# Mutating a nanobody against a NifU N-terminal domain

The surface this nanobody covered was mostly helical, with aromatic and aliphatic side chains lying among charged ones. It belonged to a NIF system FeS cluster assembly NifU N-terminal domain-containing protein from the Patescibacteria group.

Target sequence: MRGFYGEVILDHYRFPRNRGKIARADFHAEEENDFCGDMVEVSGIVKKGKIKEIKFRGKGCVISQAAASLLTCYAAKKSAAQIKKMGAEDMQKLLGINLSLTRLKCAELSLVTLKKALALKK

Starting nanobody: QVQLVESGGGLVQAGGSLRLSCAASGFTSDIGWMHWYRQAPGKEREWVAAILWFVDSTHYADSVKGRFTISRDNAKNTVYLQMNSLKPEDTAVYYCNVRRILSRYGEYNYWGQGTQVTVSA

Structure prediction before any mutation:
Amino acid sequence: MRGFYGEVILDHYRFPRNRGKIARADFHAEEENDFCGDMVEVSGIVKKGKIKEIKFRGKGCVISQAAASLLTCYAAKKSAAQIKKMGAEDMQKLLGINLSLTRLKCAELSLVTLKKALALKK
Amino acid sequence: QVQLVESGGGLVQAGGSLRLSCAASGFTSDIGWMHWYRQAPGKEREWVAAILWFVDSTHYADSVKGRFTISRDNAKNTVYLQMNSLKPEDTAVYYCNVRRILSRYGEYNYWGQGTQVTVSA
């Protein structure tokens, strides 16, 4: 992992943005990566059809936790439809690096969790 | 029809300062990474600095760390590069680069035309 992107990833791992839990959330879910036990929980508030507030908790590898931090920053002020369009390639673009198949699963964990949370929203 | 327009280049003496601007238009709110690159005559283009559009995450090449500051104004869709303590070796054409997060059309990597910075001894 080279230079700039690696330092941003480490920054988001060491100093995650939006870490926490929203107690009376409009959407909530958690997922675990079956291979390594990485876990991400996502919770948030929707207003006027857009994510108003979003937080995450979790544990796991640098990639999974940094991806969760970056995703929650990106997802603020987005609609569920905009998030639904995202895939693994978009998580690589968020991180700024190309990932092996195994690490891609780590990067996707937060996205899968957020999509699940938004799909279950009531 | 994405467009990037750099400005703020010019001639300056060593030790001086310049502020470059990159105005982005035609984006719909999916700007991800914004970069500054530079290319000196006869050299390959090199990365200088980067910023994420949706979070305060910045990084710099070692050669400019402590002298250059990248920043953004989301309301104006503009990225800045404040260049202080300029050296003759900073002489180059400076290019703005924008990467989108969602690209359903295949184009997600955009370059400006560049702005010349010349630092005299």

Residues are numbered sequentially along each chain, without an antibody numbering scheme. Every structure and outcome here came from a prediction of the interface, and none was measured in a lab. Each design was built on the best one so far, called the parent. Mutated residues always belong to the binder.

## Design 1: R104Y

R104, in CDR3, sat near the like charge of target K85. Against the parent, R104Y was predicted to leave binding about unchanged, and it was not kept. The tyrosine rested against K85. Swapping a possible repulsion for a contact looks attractive, but the repulsion had presumably cost little.

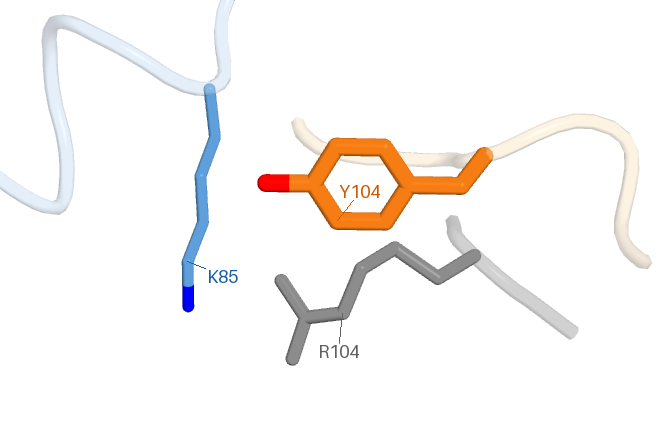
R104Y is shown beside target K85, with the old side chain gray, the new one orange and the target's residues blue. Dashes in these pictures mark polar contacts in a single prediction; only those that persist from model to model count as bonds in the text.

## Design 2: S103R

S103, also in CDR3, only grazed target K93. The modelled grip of the S103R variant loosened sharply, and the parent stayed. The variant could not be placed reliably on the target. A long, positive side chain may have been hard to accommodate so close to a lysine.

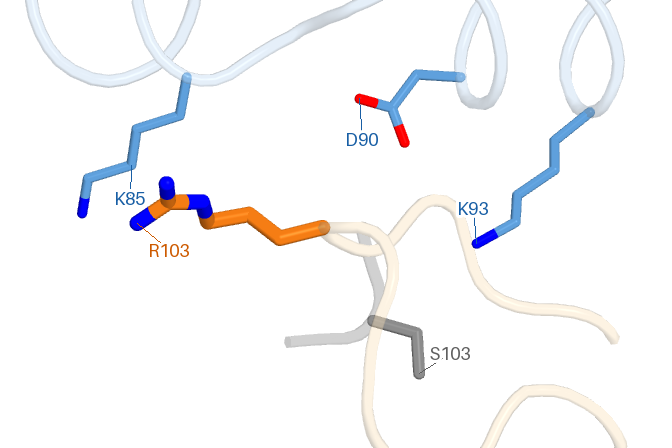
S103R is laid onto the parent's pose, with target K85, D90 and K93.

## Design 3: I101P

I101, in CDR3, lay against target Y74 and L94. Introducing I101P greatly lowered the predicted affinity, so it was dropped. No dependable binding arrangement emerged. Proline reaches less far than isoleucine and constrains the backbone, and either could have spoiled the fit to this hydrophobic patch.

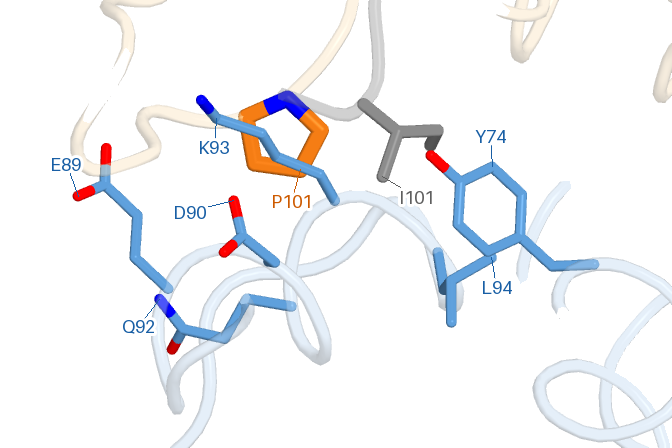
I101P is overlaid on the parent's pose, near target Y74, K93 and L94.

## Design 4: R99V

R99, near the start of CDR3, brushed target Y5. R99V was predicted to make a better binder, and this design became the parent.

The valine made no consistent target contact itself. Further along the loop, the I101 backbone gained a hydrogen bond to target K93, and L102 met target K85. Binder H35 lost its packing with Y5, and S57 its hydrogen bond to H12. The benefit was probably indirect, with a smaller, neutral residue letting CDR3 settle against a lysine-bearing surface.

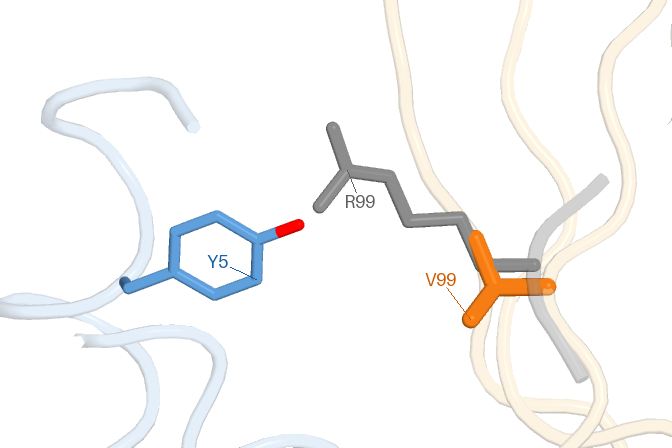
R99V is shown with target Y5.

## Design 5: W33I

W33, in CDR1, covered target F4, Y5 and V8 and hydrogen-bonded to the backbone of K93. With W33I, the computed grip became far weaker, and the mutation was discarded. The complex had no trustworthy pose. Isoleucine is hydrophobic too, but it lacks the broad ring and the NH donor that probably let tryptophan do both jobs.

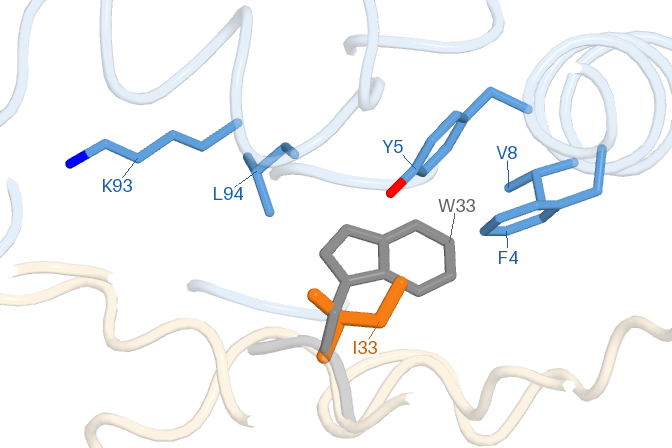
W33I is placed on the parent's pose, among target F4, Y5, V8, K93 and L94.

## Design 6: F54Y

F54, in CDR2, nestled against target C73, Y74 and L94. Introducing F54Y lowered the expected affinity, and the parent stood.

The tyrosine made only glancing contact with target K78, and the binder shifted. W33 picked up target L70 but lost Y5 and its bond to the K93 backbone. W47 gained G3 and E7, while H59 lost F4. The added hydroxyl may have had no room or polar partner where the phenylalanine ring had sat.

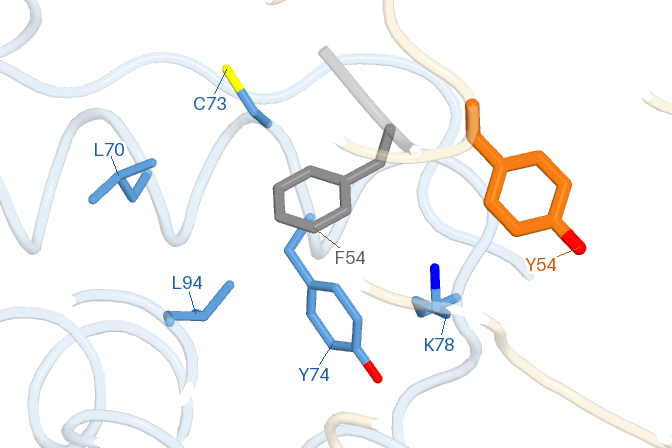
F54Y is shown with target L70, C73, Y74, K78 and L94.

## Design 7: S57Y

S57, in CDR2, lightly touched target V8, D11 and H12. Compared with the parent, S57Y was predicted to give a poorer binder and was set aside. The ring did reach V8, but binder H59 lost its own contact with that residue, and L102 lost target K85. The tyrosine seemed to displace a neighbor more than add to the interface.

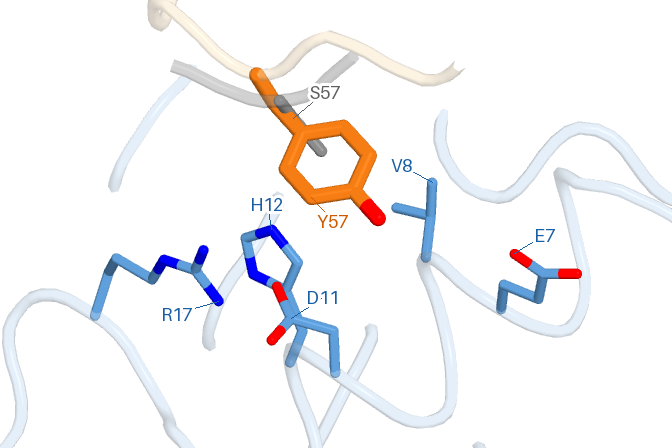
S57Y is shown near target V8, D11 and H12.

## Design 8: I101W

In this parent, I101 contacted target Y74, K93 and L94, and its backbone hydrogen-bonded to K93. The predicted hold of the I101W variant slackened greatly, so isoleucine stayed. The binder's position became uncertain. Since proline had also fared badly, the site apparently needed a particular shape as well as hydrophobicity.

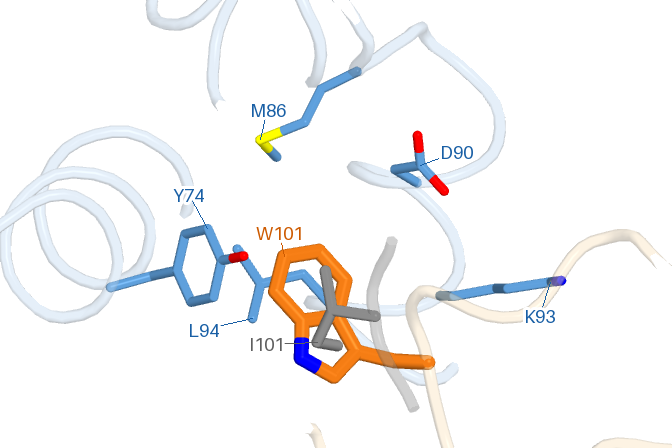
I101W is shown with target Y74, M86, D90, K93 and L94.

## Design 9: I101D

I101D put an acid in place of the same isoleucine, beside target Y74, K93 and L94. It cut the computed affinity severely and was not carried forward. No convincing complex appeared. Pairing with K93 might sound plausible, but aspartate would give up the hydrophobic fit and could bury a charge near target D90.

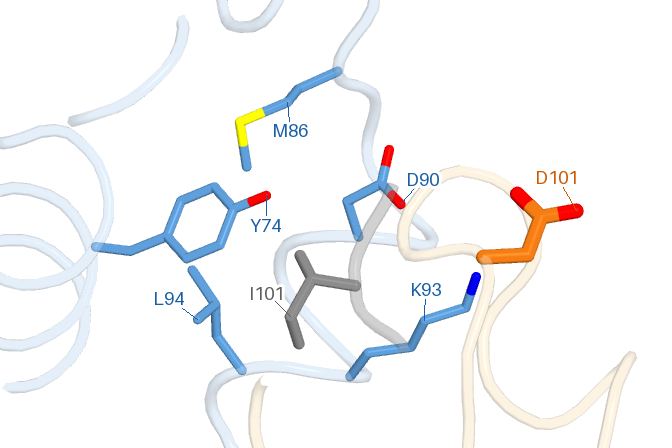
I101D is laid onto the parent's pose, with target Y74, D90, K93 and L94.

## Design 10: I101D and L102F

This design combined I101D with L102F. I101 had contacted target Y74, K93 and L94, while L102 had leaned on K85 and M86. The pair was predicted to make a much poorer binder, and neither mutation was kept. The pose was again unreliable. I101D had done as much alone, so the result showed only that phenylalanine did not rescue it.

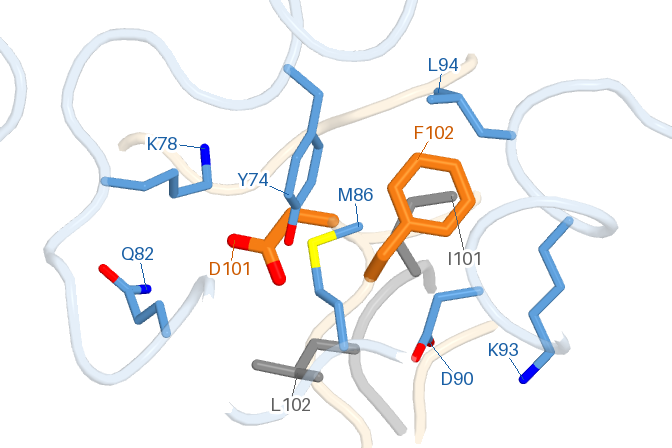
I101D and L102F are shown with target Y74, Q82, M86, K93 and L94.

## Design 11: H59F

H59, in CDR2, rested on target F4 and V8. The modelled grip of the H59F variant neither tightened nor loosened appreciably, and histidine remained. Phenylalanine kept the same partners, suggesting that either flat ring would serve. Binder Y37 and S103 gained hydrogen bonds to target R2 and K93, respectively, and F54 reached L70, all without a clear net benefit.

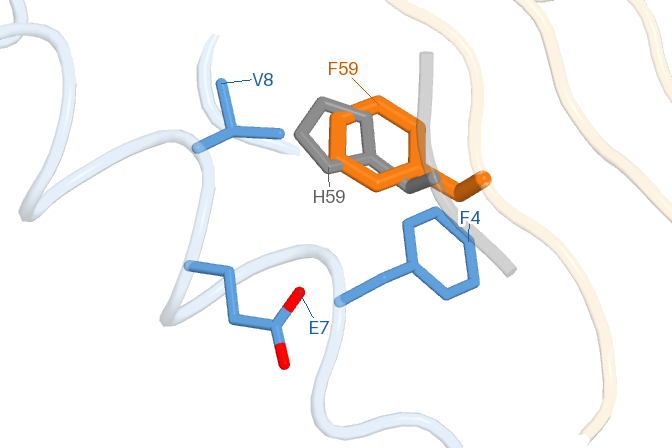
H59F is shown beside target F4, E7 and V8.

## Design 12: L102V

L102V, made alone, shortened the leucine that lay against target K85 and M86. The predicted affinity fell steeply, and the parent was retained. The variant found no well-defined placement. Valine may have been too short to reach those residues, or its branching next to the backbone may have altered the loop.

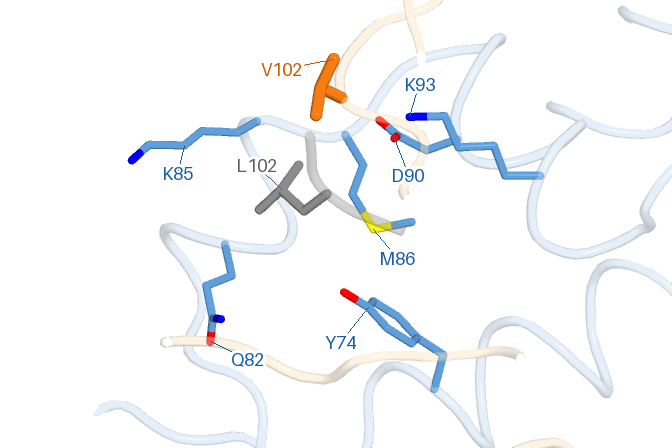
L102V is overlaid on the parent's pose, near target Q82, K85 and M86.

## Design 13: V55A

V55, in CDR2, sat against target H12 and C73. Relative to the parent, V55A was predicted to make a far better binder, and it became the new parent, with R99V retained.

Alanine kept only the C73 contact. Binder D30 now met target Y74, and framework W47 met G3 and E7, while W33 lost Y5 and H59 lost F4. Trimming the valine perhaps relieved crowding and let the binder reseat. Several of those changes had also accompanied F54Y, however, so they did not explain the gain by themselves.

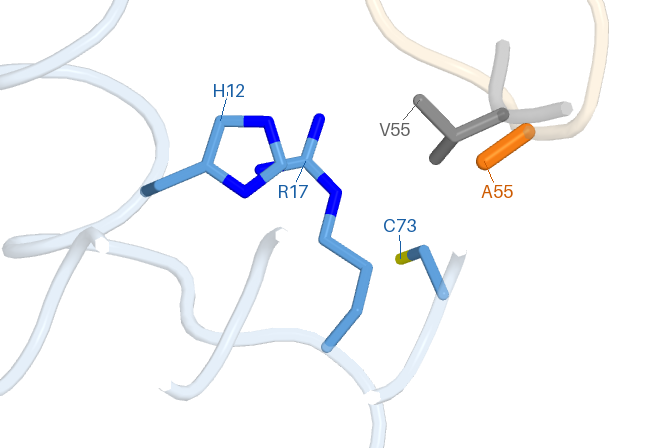
V55A is shown with target H12, R17 and C73.

## Design 14: I101D

I101D was tried on the parent carrying V55A, where I101 still contacted target Y74, K93 and L94 and kept its backbone bond to K93. The computed grip weakened drastically, and the mutation was dropped. Once more there was no credible pose. The change in CDR2 had evidently not eased the need for a well-fitting hydrophobic residue here.

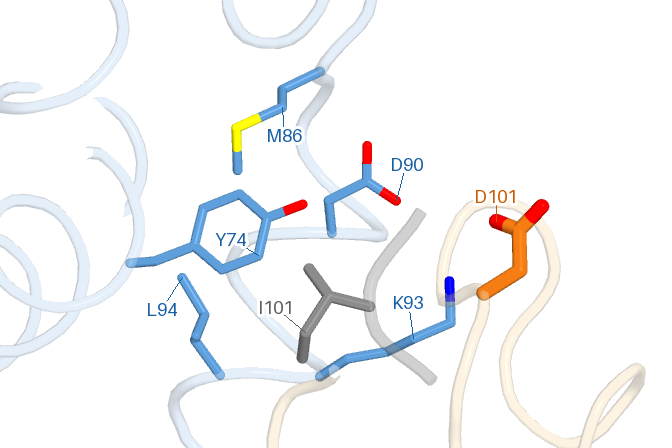
I101D is placed on the parent's pose, among target Y74, M86, D90, K93 and L94.

## Design 15: F54N and I101Y

F54N replaced the ring touching target C73 and Y74, and I101Y replaced the isoleucine at Y74, K93 and L94. Together they lowered the expected affinity by a wide margin, and both were discarded. The binding geometry was left unresolved. Earlier substitutions at each position had been unfavorable, so either mutation or both could have been responsible.

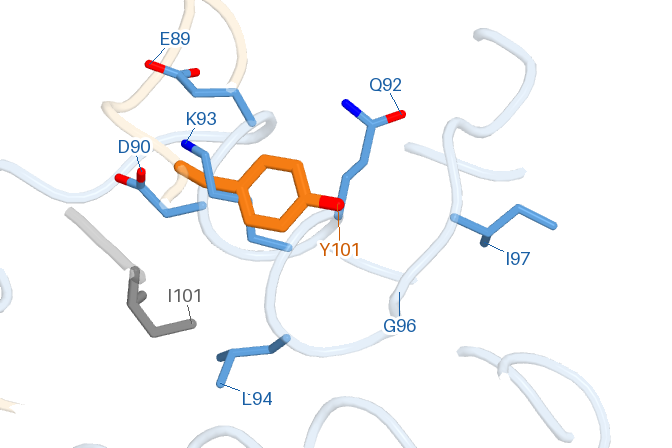
I101Y is shown near target D90, Q92, K93, L94 and I97.

## Design 16: I31N

I31, in CDR1, had no persistent contact with the target. I31N was predicted to leave a much poorer binder, so the parent stayed.

The asparagine formed a hydrogen bond to target Y74, but binder D30 lost its own bond to that tyrosine. W47 also lost target G3, and the D56 backbone lost its bond to target R17. The isoleucine may have been supporting the loop's shape, though the contacts hardly accounted for so large a drop.

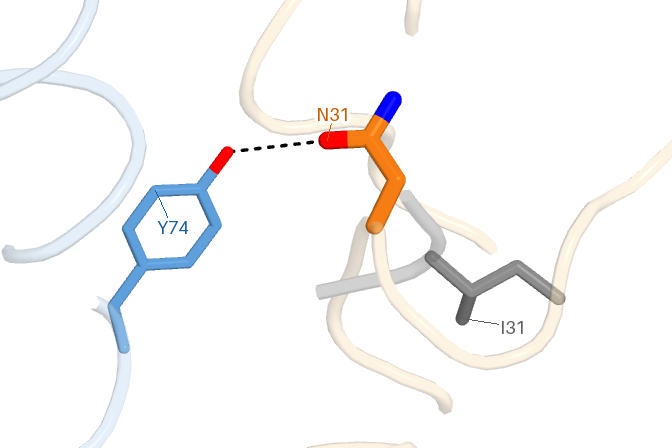
I31N is shown beside target Y74.

## Design 17: R100E and Y105R

Both mutations fell in CDR3, where R100 skimmed target K93 and Y105 had no lasting target contact. The modelled grip of the double mutant tightened, and both were kept.

E100 still only skimmed K93, and R105 made no steady contact. Binder D30 gained a salt bridge to target K78, while L102 gained contact with Q82 and a backbone hydrogen bond to D90. S103 lost its bonds to D90, and binder K65 was no longer near the like charge of target R2. An acid may have suited the neighborhood of K93 better than arginine did, but neither mutation was tested alone, so the credit could not be divided.

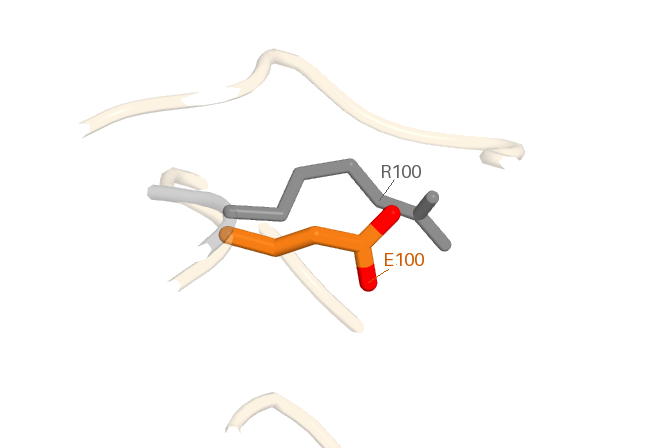
R100E is shown alone, with no target residue close enough to be drawn.

## What the predictions favored on this target

The best design overall was design 17, carrying V55A, R99V, R100E and Y105R. It was predicted to bind far better than the starting nanobody, with a confidently modelled interface.

Final sequence: QVQLVESGGGLVQAGGSLRLSCAASGFTSDIGWMHWYRQAPGKEREWVAAILWFADSTHYADSVKGRFTISRDNAKNTVYLQMNSLKPEDTAVYYCNVVEILSRRGEYNYWGQGTQVTVSA

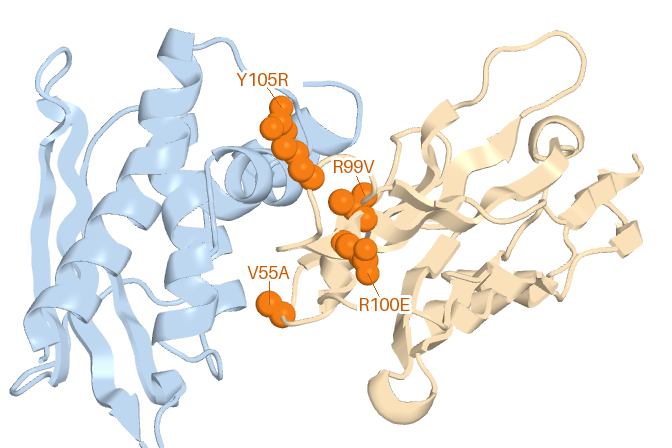
The final complex is shown with the target pale blue, the binder pale orange and the side chains that differ from the start as orange spheres.

The predictions favored closely fitted hydrophobic side chains at the center of the interface. Binder W33 covered target F4, V8 and L94 and hydrogen-bonded to the L94 backbone. F54 supplied a ring without a hydroxyl against C73, Y74 and L94. I101 fitted against Y74, K93 and L94, and L102 reached Q82, K85 and M86. Around target F4, E7 and V8, binder H35, W47 and H59 added further rings, with phenylalanine also tolerated at 59.

Near that core, smaller residues were preferred: alanine at binder position 55 beside target C73, serine at 57 bonding to H12, and valine at 99 beside K93. The final model also had polar contacts, including salt bridges from binder D30 to target K78 and from K65 to E7, and a bond from the D56 backbone to R17. E100 and R105 were favored as a pair.

The predictions argued against replacing W33, F54, I101 or L102, even with similar residues, and against tyrosine at 57, arginine at 103 or asparagine at 31. A new contact at the mutated position was never enough by itself, and the predicted gains came from mutations that left those core side chains in place.